# Editing an antibody Fv against ferrous iron transport protein A

The target was ferrous iron transport protein A from unclassified Lachnospiraceae.

Target sequence: MKLTDAKEGYQGRVLSMDGDNHMISRAVSIGIVPGGIVKLLKNRRKQPVLIYSRDSMIALNREDAANIIVE

Starting Fv, numbered sequentially along each chain: VH: QVQLQQSGPGLVKPSQTLSLTCGISGDSISSLGLVWNWLRQSPSRGLEWLGRTFYYKRWINDYAVSMKSRITINPDTSRNQFSLQLNSVTPEDTAVYYCARISDYEGDGDLIGFAVWGRGTLVTVSS VL: QSVLTQPPSASGTPGQRVTISCSGSSSNIGFLSVNWYQQVPGKPPKLLIYYNSNRASGVSDRFSGSKSGTSASLAISGLQSEDEADYYCEALDISSFEYVFGGGTKLTVL

All structures and effects on binding described here were computed predictions, not measurements.

## Heavy-chain Arg52Ile + Phe54Tyr

Against the target, the Arg52Ile + Phe54Tyr mutant was predicted to perform far worse than the running best, initially the starting design. Heavy-chain Arg52 had hydrogen-bonded to target Ser29 and the Ser25 backbone, while heavy-chain Phe54 lay against target Ile24 and Val28. The mutant could not be placed reliably. An isoleucine side chain cannot form hydrogen bonds, a plausible cause, but the two edits were not separated.

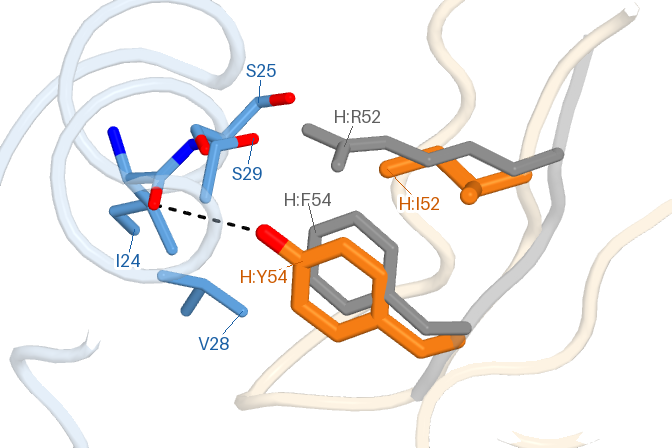
Heavy-chain Arg52Ile + Phe54Tyr beside target Ile24, Ser25, Val28 and Ser29, with old side chains gray, new ones orange and target residues blue. Dashes in these pictures mark polar contacts in a single prediction; the text counts only contacts that most of the models share.

## Heavy-chain Asp104Glu

For Asp104Glu, the predicted outcome was essentially no change in affinity. Glutamate preserved the packing against target Val28 and the hydrogen bond from its own backbone to target Arg54. The longer side chain added a salt bridge to that arginine, and light-chain Tyr51 gained a hydrogen bond to it. Such polar contacts may only repay the cost of displacing water. The edit was not kept.

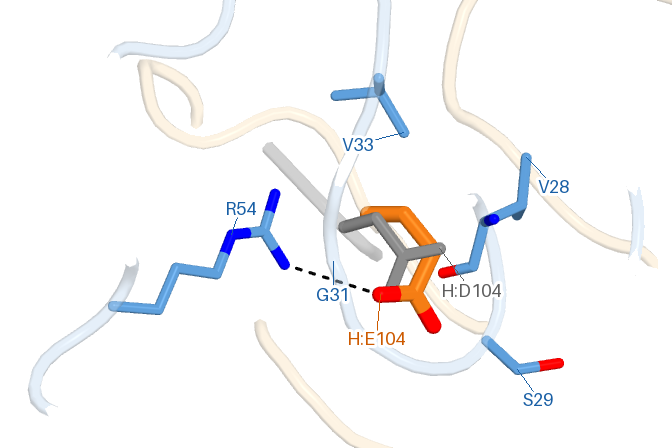
Heavy-chain Asp104Glu near target Val28, Val33 and Arg54.

## Heavy-chain Lys57Tyr + light-chain Tyr99Thr

With Lys57Tyr + Tyr99Thr swapped in, the Fv ended up a far weaker predicted binder. Heavy-chain Lys57 had formed a salt bridge with target Asp18 and a hydrogen bond to the target Met17 backbone, whereas light-chain Tyr99 only grazed target Ser29. No dependable model of the complex emerged. Losing the charge pair was a likely contributor, though the light-chain edit could also have mattered.

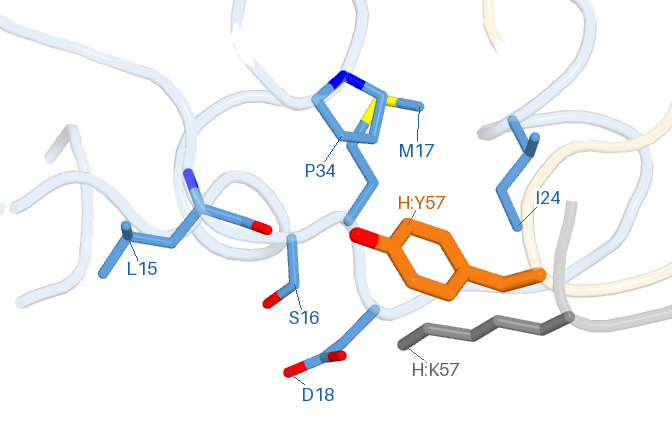
Heavy-chain Lys57Tyr, laid onto the earlier design's pose, near target Met17 and Asp18.

## Heavy-chain Tyr56Thr

The Tyr56Thr mutant was predicted to engage the target far less strongly than the running best did. Tyrosine had hydrogen-bonded to the target Met17 backbone and nestled against target Met17, Ile24 and Pro34. The mutant's position on the target was uncertain, but a short, branched threonine probably could not replace a ring spanning three nonpolar residues.

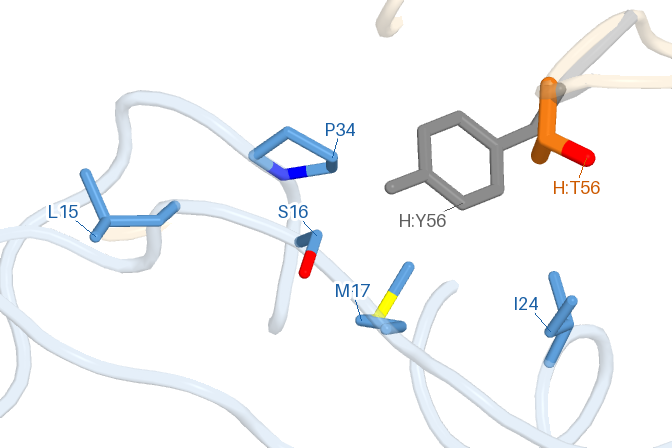
Heavy-chain Tyr56Thr, laid onto the earlier design's pose, near target Met17, Ile24 and Pro34.

## Light-chain Leu32Lys

Versus the running best, the Leu32Lys mutant was predicted to be about an equally good binder. Leucine had rested against target Ile30 and Ile58. Lysine instead hydrogen-bonded to the Ile30 backbone and formed a salt bridge with target Asp55. Light-chain Ser33 gained hydrogen bonds to that aspartate, and light-chain Phe31 met target Ser56. Polar contacts apparently compensated for the lost hydrophobic ones without surpassing them, and leucine stayed.

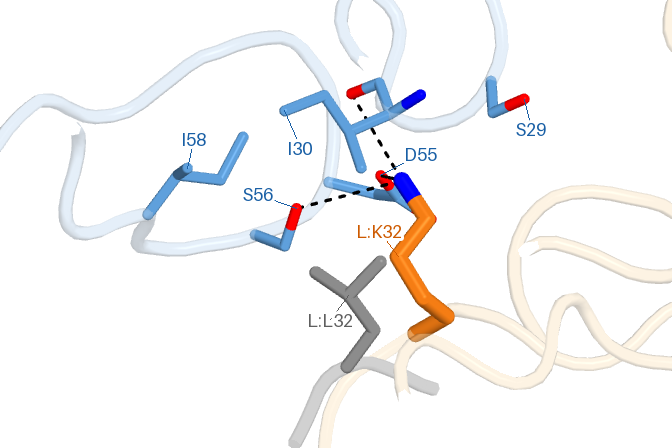
Light-chain Leu32Lys among target Ile30, Asp55, Ser56 and Ile58.

## Heavy-chain Ile112Val

Ile112Val left the predicted interaction with the target much as it was. Isoleucine had packed against target Arg54, which valine, one carbon smaller, scarcely reached. That packing therefore seemed to contribute little. The running best was unchanged.

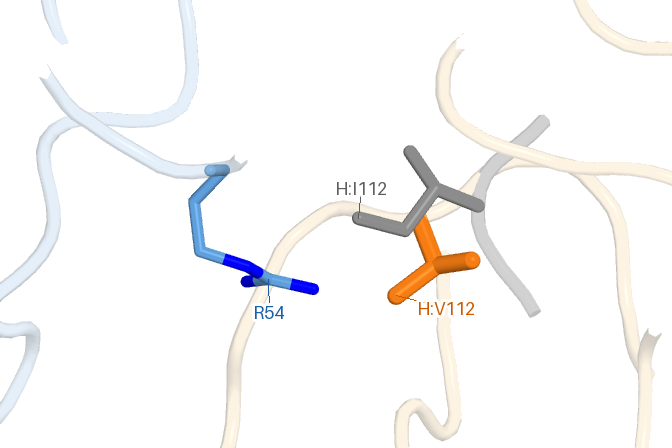
Heavy-chain Ile112Val beside target Arg54.

## Light-chain Tyr51Leu

Against the target, the Tyr51Leu mutant was predicted to perform on par with the running best. Both side chains leaned against target Arg54, suggesting that this contact required neither an aromatic ring nor a hydroxyl. Tyrosine was retained.

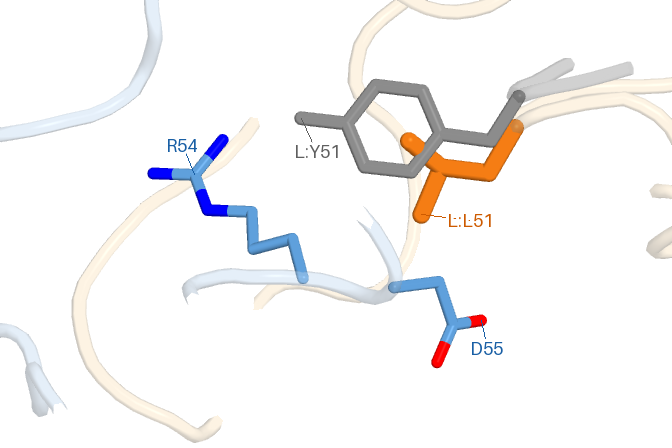
Light-chain Tyr51Leu near target Arg54 and Asp55.

## Heavy-chain Gly33Leu

For Gly33Leu, the predicted outcome was a gain of affinity. Glycine, in the first heavy-chain binding loop, had made no consistent contact with the target. Leucine reached target Val33 and Pro34, two nonpolar loop residues. The gain probably came from burying more hydrophobic surface without giving up an existing contact. This mutant became the running best.

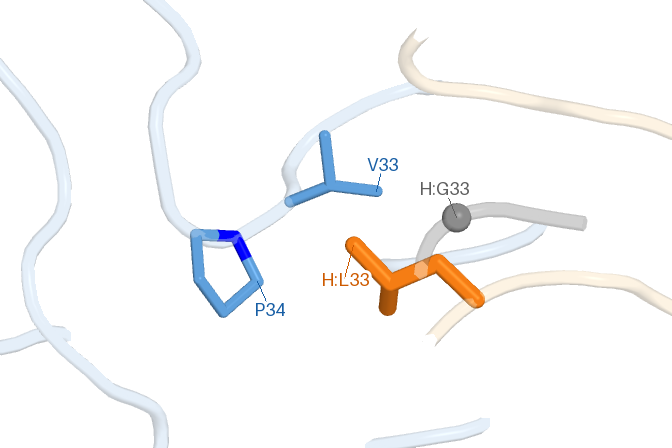
Heavy-chain Gly33Leu beside target Val33 and Pro34.

## Light-chain Phe31Tyr

With Phe31Tyr swapped in, the Fv was expected to bind much like the running best. Phenylalanine had only brushed target Ile58 and Ala59, and tyrosine made similarly glancing contact with these and target Met57. The added hydroxyl apparently found no useful partner, and the edit was dropped.

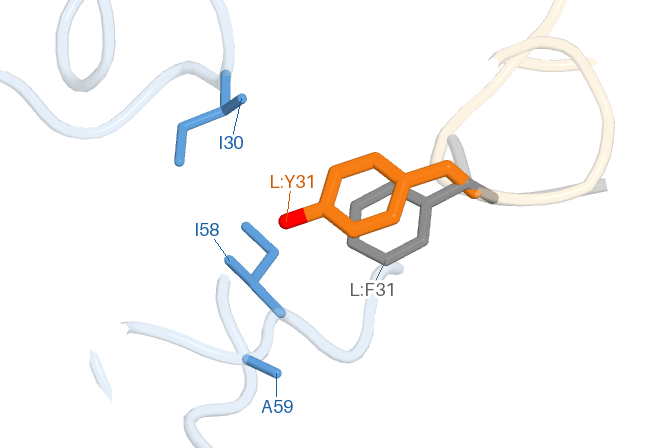
Light-chain Phe31Tyr near target Ile30, Ile58 and Ala59.

## Heavy-chain Ile102Pro + Asp110Arg

The Ile102Pro + Asp110Arg mutant was predicted to engage the target more strongly than the running best did. Neither original residue, both in the third heavy-chain binding loop, had made lasting contact with the target, nor did the proline. Heavy-chain Arg110 packed against target Arg54, bringing two positive charges close together.

These contacts did not readily explain the gain. Arginines can stack despite their charge, and proline can restrict a loop's shape, but neither edit was tested alone. Both were carried forward with heavy-chain Leu33.

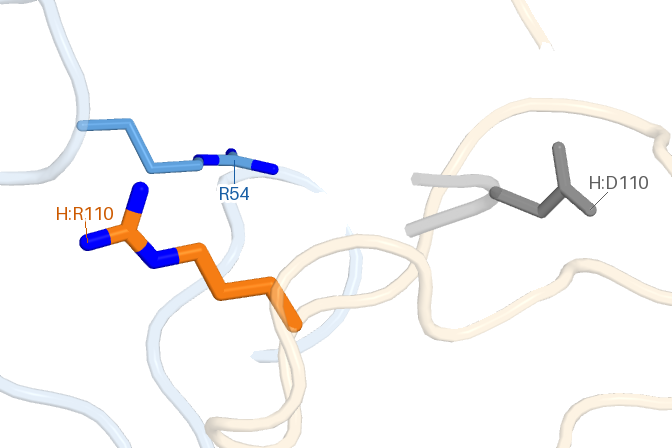
Heavy-chain Asp110Arg beside target Arg54, with the old binder laid onto the new pose.

## Heavy-chain Arg58Met + Ile60Tyr

Versus the running best, the Arg58Met + Ile60Tyr mutant was predicted to be by far the weaker binder. Heavy-chain Arg58 had hydrogen-bonded to target Asn21 and the Gly19 backbone, whereas methionine merely skimmed Asn21. Heavy-chain Tyr60 packed against target Asn21 and Ile24, as isoleucine had. The missing hydrogen bonds offered the simplest explanation, although tyrosine's extra bulk could have contributed.

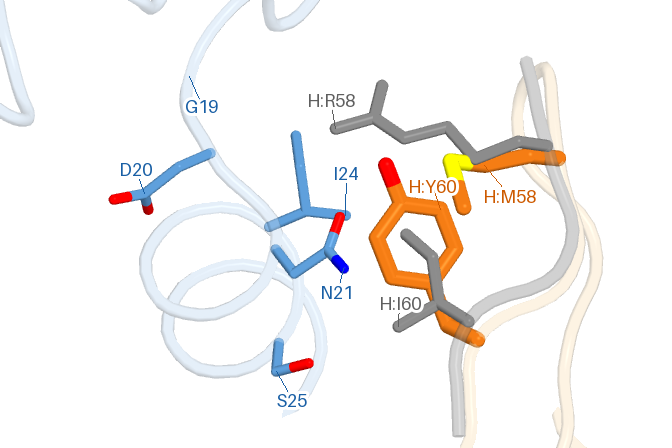
Heavy-chain Arg58Met + Ile60Tyr near target Gly19, Asn21 and Ile24.

## Heavy-chain Gly109Asp + Arg110Thr

Gly109Asp + Arg110Thr left the predicted strength of the interaction about the same. Heavy-chain position 109 exchanged a faint contact with target Val33 for one with target Arg54, and threonine at 110 lost most of the packing against Arg54. This suggested that heavy-chain Arg110 was not essential, unless the new aspartate compensated for its loss. Neither edit was adopted.

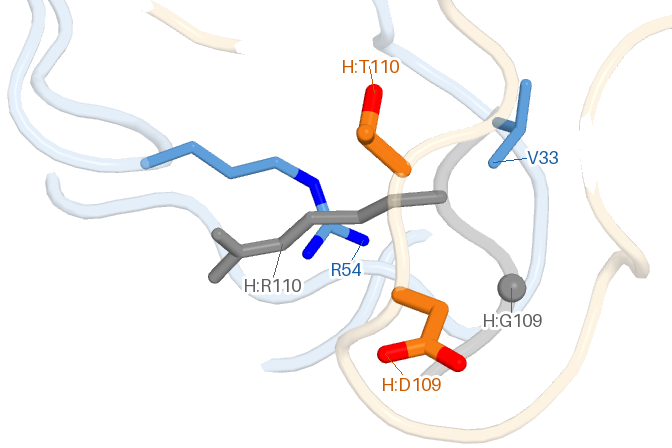
Heavy-chain Gly109Asp + Arg110Thr near target Val33 and Arg54.

## Heavy-chain Lys57Leu + light-chain Phe97Asp

Swapping in Lys57Leu + Phe97Asp gave a far weaker predicted binder. Leucine could not reproduce the bonds from heavy-chain Lys57 to target Met17 and Asp18. Light-chain Phe97 had lain against target Arg26, and although aspartate can pair with arginine, it lacks the ring's broad surface. With no reliable placement of the mutant, either edit or both could have been responsible.

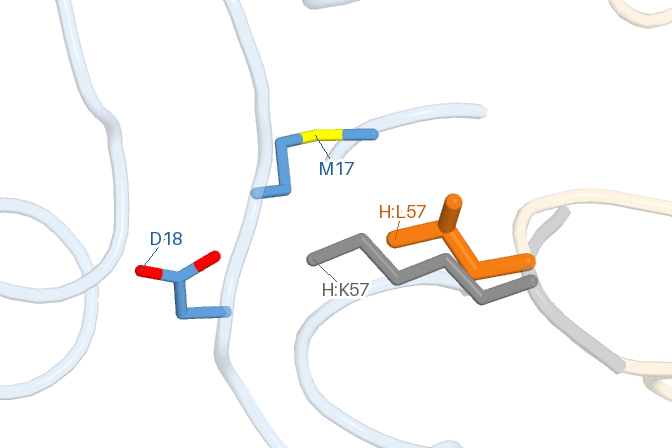
Heavy-chain Lys57Leu, laid onto the earlier design's pose, beside target Met17 and Asp18.

## Heavy-chain Arg58Tyr + light-chain Leu32Asn

The Arg58Tyr + Leu32Asn mutant was predicted to engage the target less strongly than the running best did. Heavy-chain Tyr58 packed against target Asn21 and hydrogen-bonded to its backbone, but lacked arginine's bond to target Gly19. Light-chain Asn32 lost contact with target Ile58 and hardly reached Ile30. Light-chain Ser33 gained a hydrogen bond to target Ser56, and light-chain Tyr51 met target Asp55, but these additions apparently did not cover the combined losses.

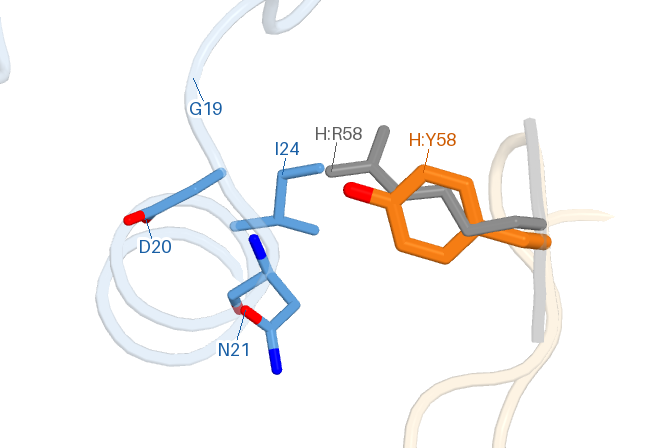
Heavy-chain Arg58Tyr near target Gly19, Asp20 and Asn21.

## Heavy-chain Tyr56Asn + light-chain Leu32Ile

Versus the running best, the Tyr56Asn + Leu32Ile mutant was expected to be the weaker binder. Heavy-chain Asn56 kept tyrosine's contacts, yet neighbouring Lys57 and Arg58 lost their hydrogen bonds to the target backbone. Light-chain Ile32 gave up target Ile30 and Ile58 and only grazed Arg54.

Heavy-chain Leu33 traded its packing against target Val33 for a backbone hydrogen bond with target Pro34, while heavy-chain Leu32 settled against target Pro34 and Gly35. The loops may have shifted to a poorer fit, through either edit or both.

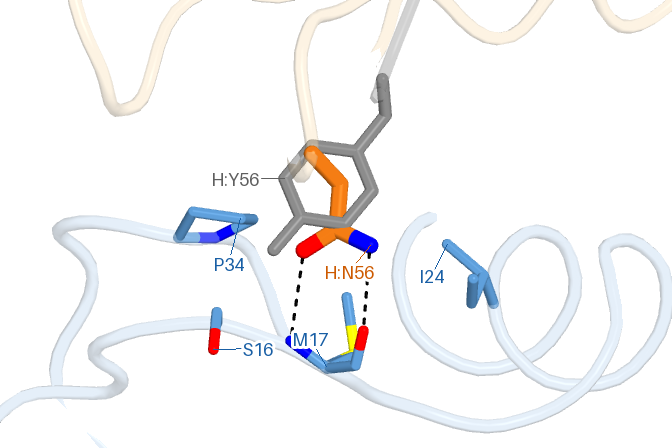
Heavy-chain Tyr56Asn among target Met17, Ile24 and Pro34.

## Heavy-chain Tyr56Ser + Lys57Asn

Tyr56Ser + Lys57Asn greatly weakened the predicted interaction. Of tyrosine's target partners, serine retained only Pro34. Asparagine lost the bonds to target Met17 and Asp18, just brushing Ser16 and Met17. Heavy-chain Leu33 moved from target Val33 to Gly35, heavy-chain Leu32 met target Pro34, and light-chain Leu32 lost target Ile30. Shortening two adjacent side chains thus seemed to disturb packing across both chains.

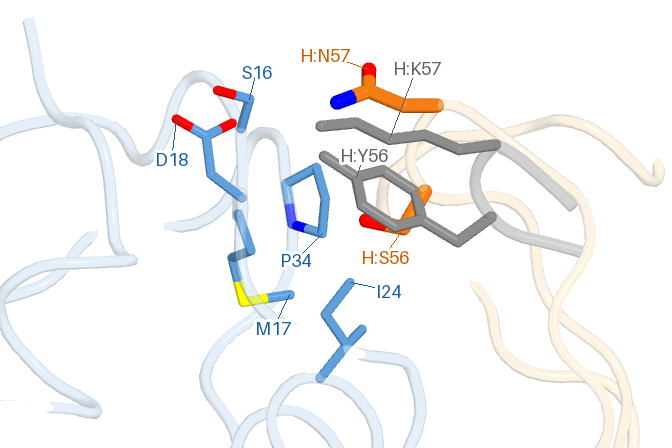
Heavy-chain Tyr56Ser + Lys57Asn near target Met17, Asp18, Ile24 and Pro34.

## Heavy-chain Arg52Tyr

Against the target, the Arg52Tyr mutant was predicted to perform far worse than the running best. Tyrosine still hydrogen-bonded to target Ser29 and the Ser25 backbone, although heavy-chain Asp62 lost its bond to target Ser25. That change hardly explained so large a decline. Arginine's charge or shape may have mattered beyond its hydrogen bonds.

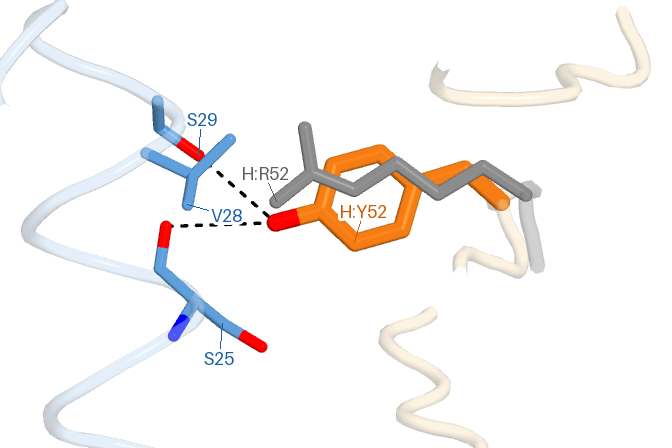
Heavy-chain Arg52Tyr beside target Ser25, Val28 and Ser29.

## Heavy-chain Arg52Lys + Tyr56Leu

For Arg52Lys + Tyr56Leu, the predicted outcome was a large loss of affinity. Lysine hydrogen-bonded to target Ser25 and Ser29 but missed the Ser25 backbone. Leucine retained only target Pro34, and heavy-chain Lys57 also lost its bond to target Met17. Heavy-chain Phe54 and Asp62 gained packing against target Ser25. Preserving charge at one position and hydrophobicity at the other was apparently insufficient, though each edit's share remained unknown.

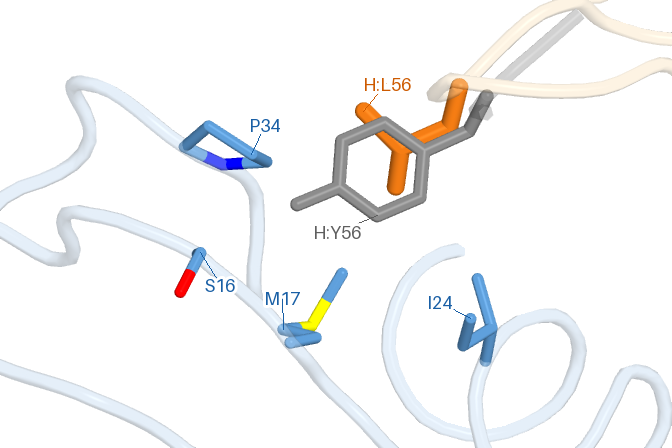
Heavy-chain Tyr56Leu among target Met17, Ile24 and Pro34.

## The final design and the target's preferences

The overall best design carried heavy-chain Gly33Leu + Ile102Pro + Asp110Arg. It was predicted to bind far better than the starting Fv, with moderate confidence in the modelled interface.

Final Fv: VH: QVQLQQSGPGLVKPSQTLSLTCGISGDSISSLLLVWNWLRQSPSRGLEWLGRTFYYKRWINDYAVSMKSRITINPDTSRNQFSLQLNSVTPEDTAVYYCARPSDYEGDGRLIGFAVWGRGTLVTVSS VL: QSVLTQPPSASGTPGQRVTISCSGSSSNIGFLSVNWYQQVPGKPPKLLIYYNSNRASGVSDRFSGSKSGTSASLAISGLQSEDEADYYCEALDISSFEYVFGGGTKLTVL

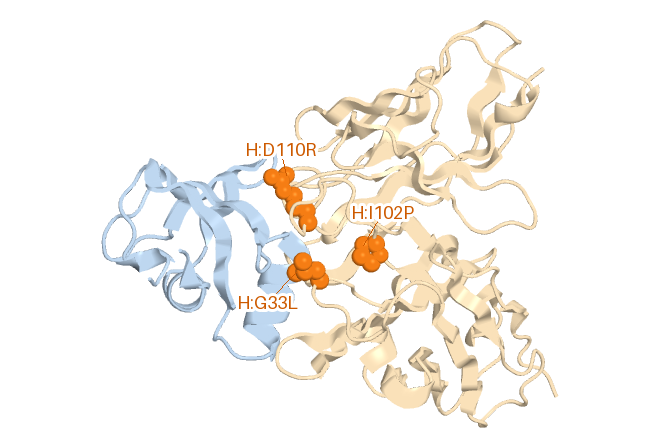
The whole final complex, with the target pale blue, the binder pale orange and the side chains of heavy-chain Gly33Leu + Ile102Pro + Asp110Arg as orange spheres.

The predictions favored preserving the second heavy-chain binding loop. It supplied Arg52 for the target's helical Ser25 and Ser29, aromatic Tyr56 for target Met17, Ile24 and Pro34, positive Lys57 for target Asp18, and hydrogen-bonding Arg58 for target Gly19 and Asn21. Single edits supported the first two assignments, while the others rested on paired edits. Heavy-chain Phe54 and Ile60 and light-chain Leu92 and Phe97 added nonpolar packing against helical target residues, but were never tested individually.

Around this core, the predictions favored a hydrophobic side chain at heavy-chain position 33, facing target Val33, and the heavy-chain Pro102 and Arg110 combination. Light-chain position 32 accepted leucine or lysine, and other edits around target Arg54 made little difference, even when they added a salt bridge. The changes to avoid, by these predictions, were replacing heavy-chain Arg52, shrinking heavy-chain Tyr56 and, less certainly, removing the long, positive side chains at heavy-chain positions 57 and 58.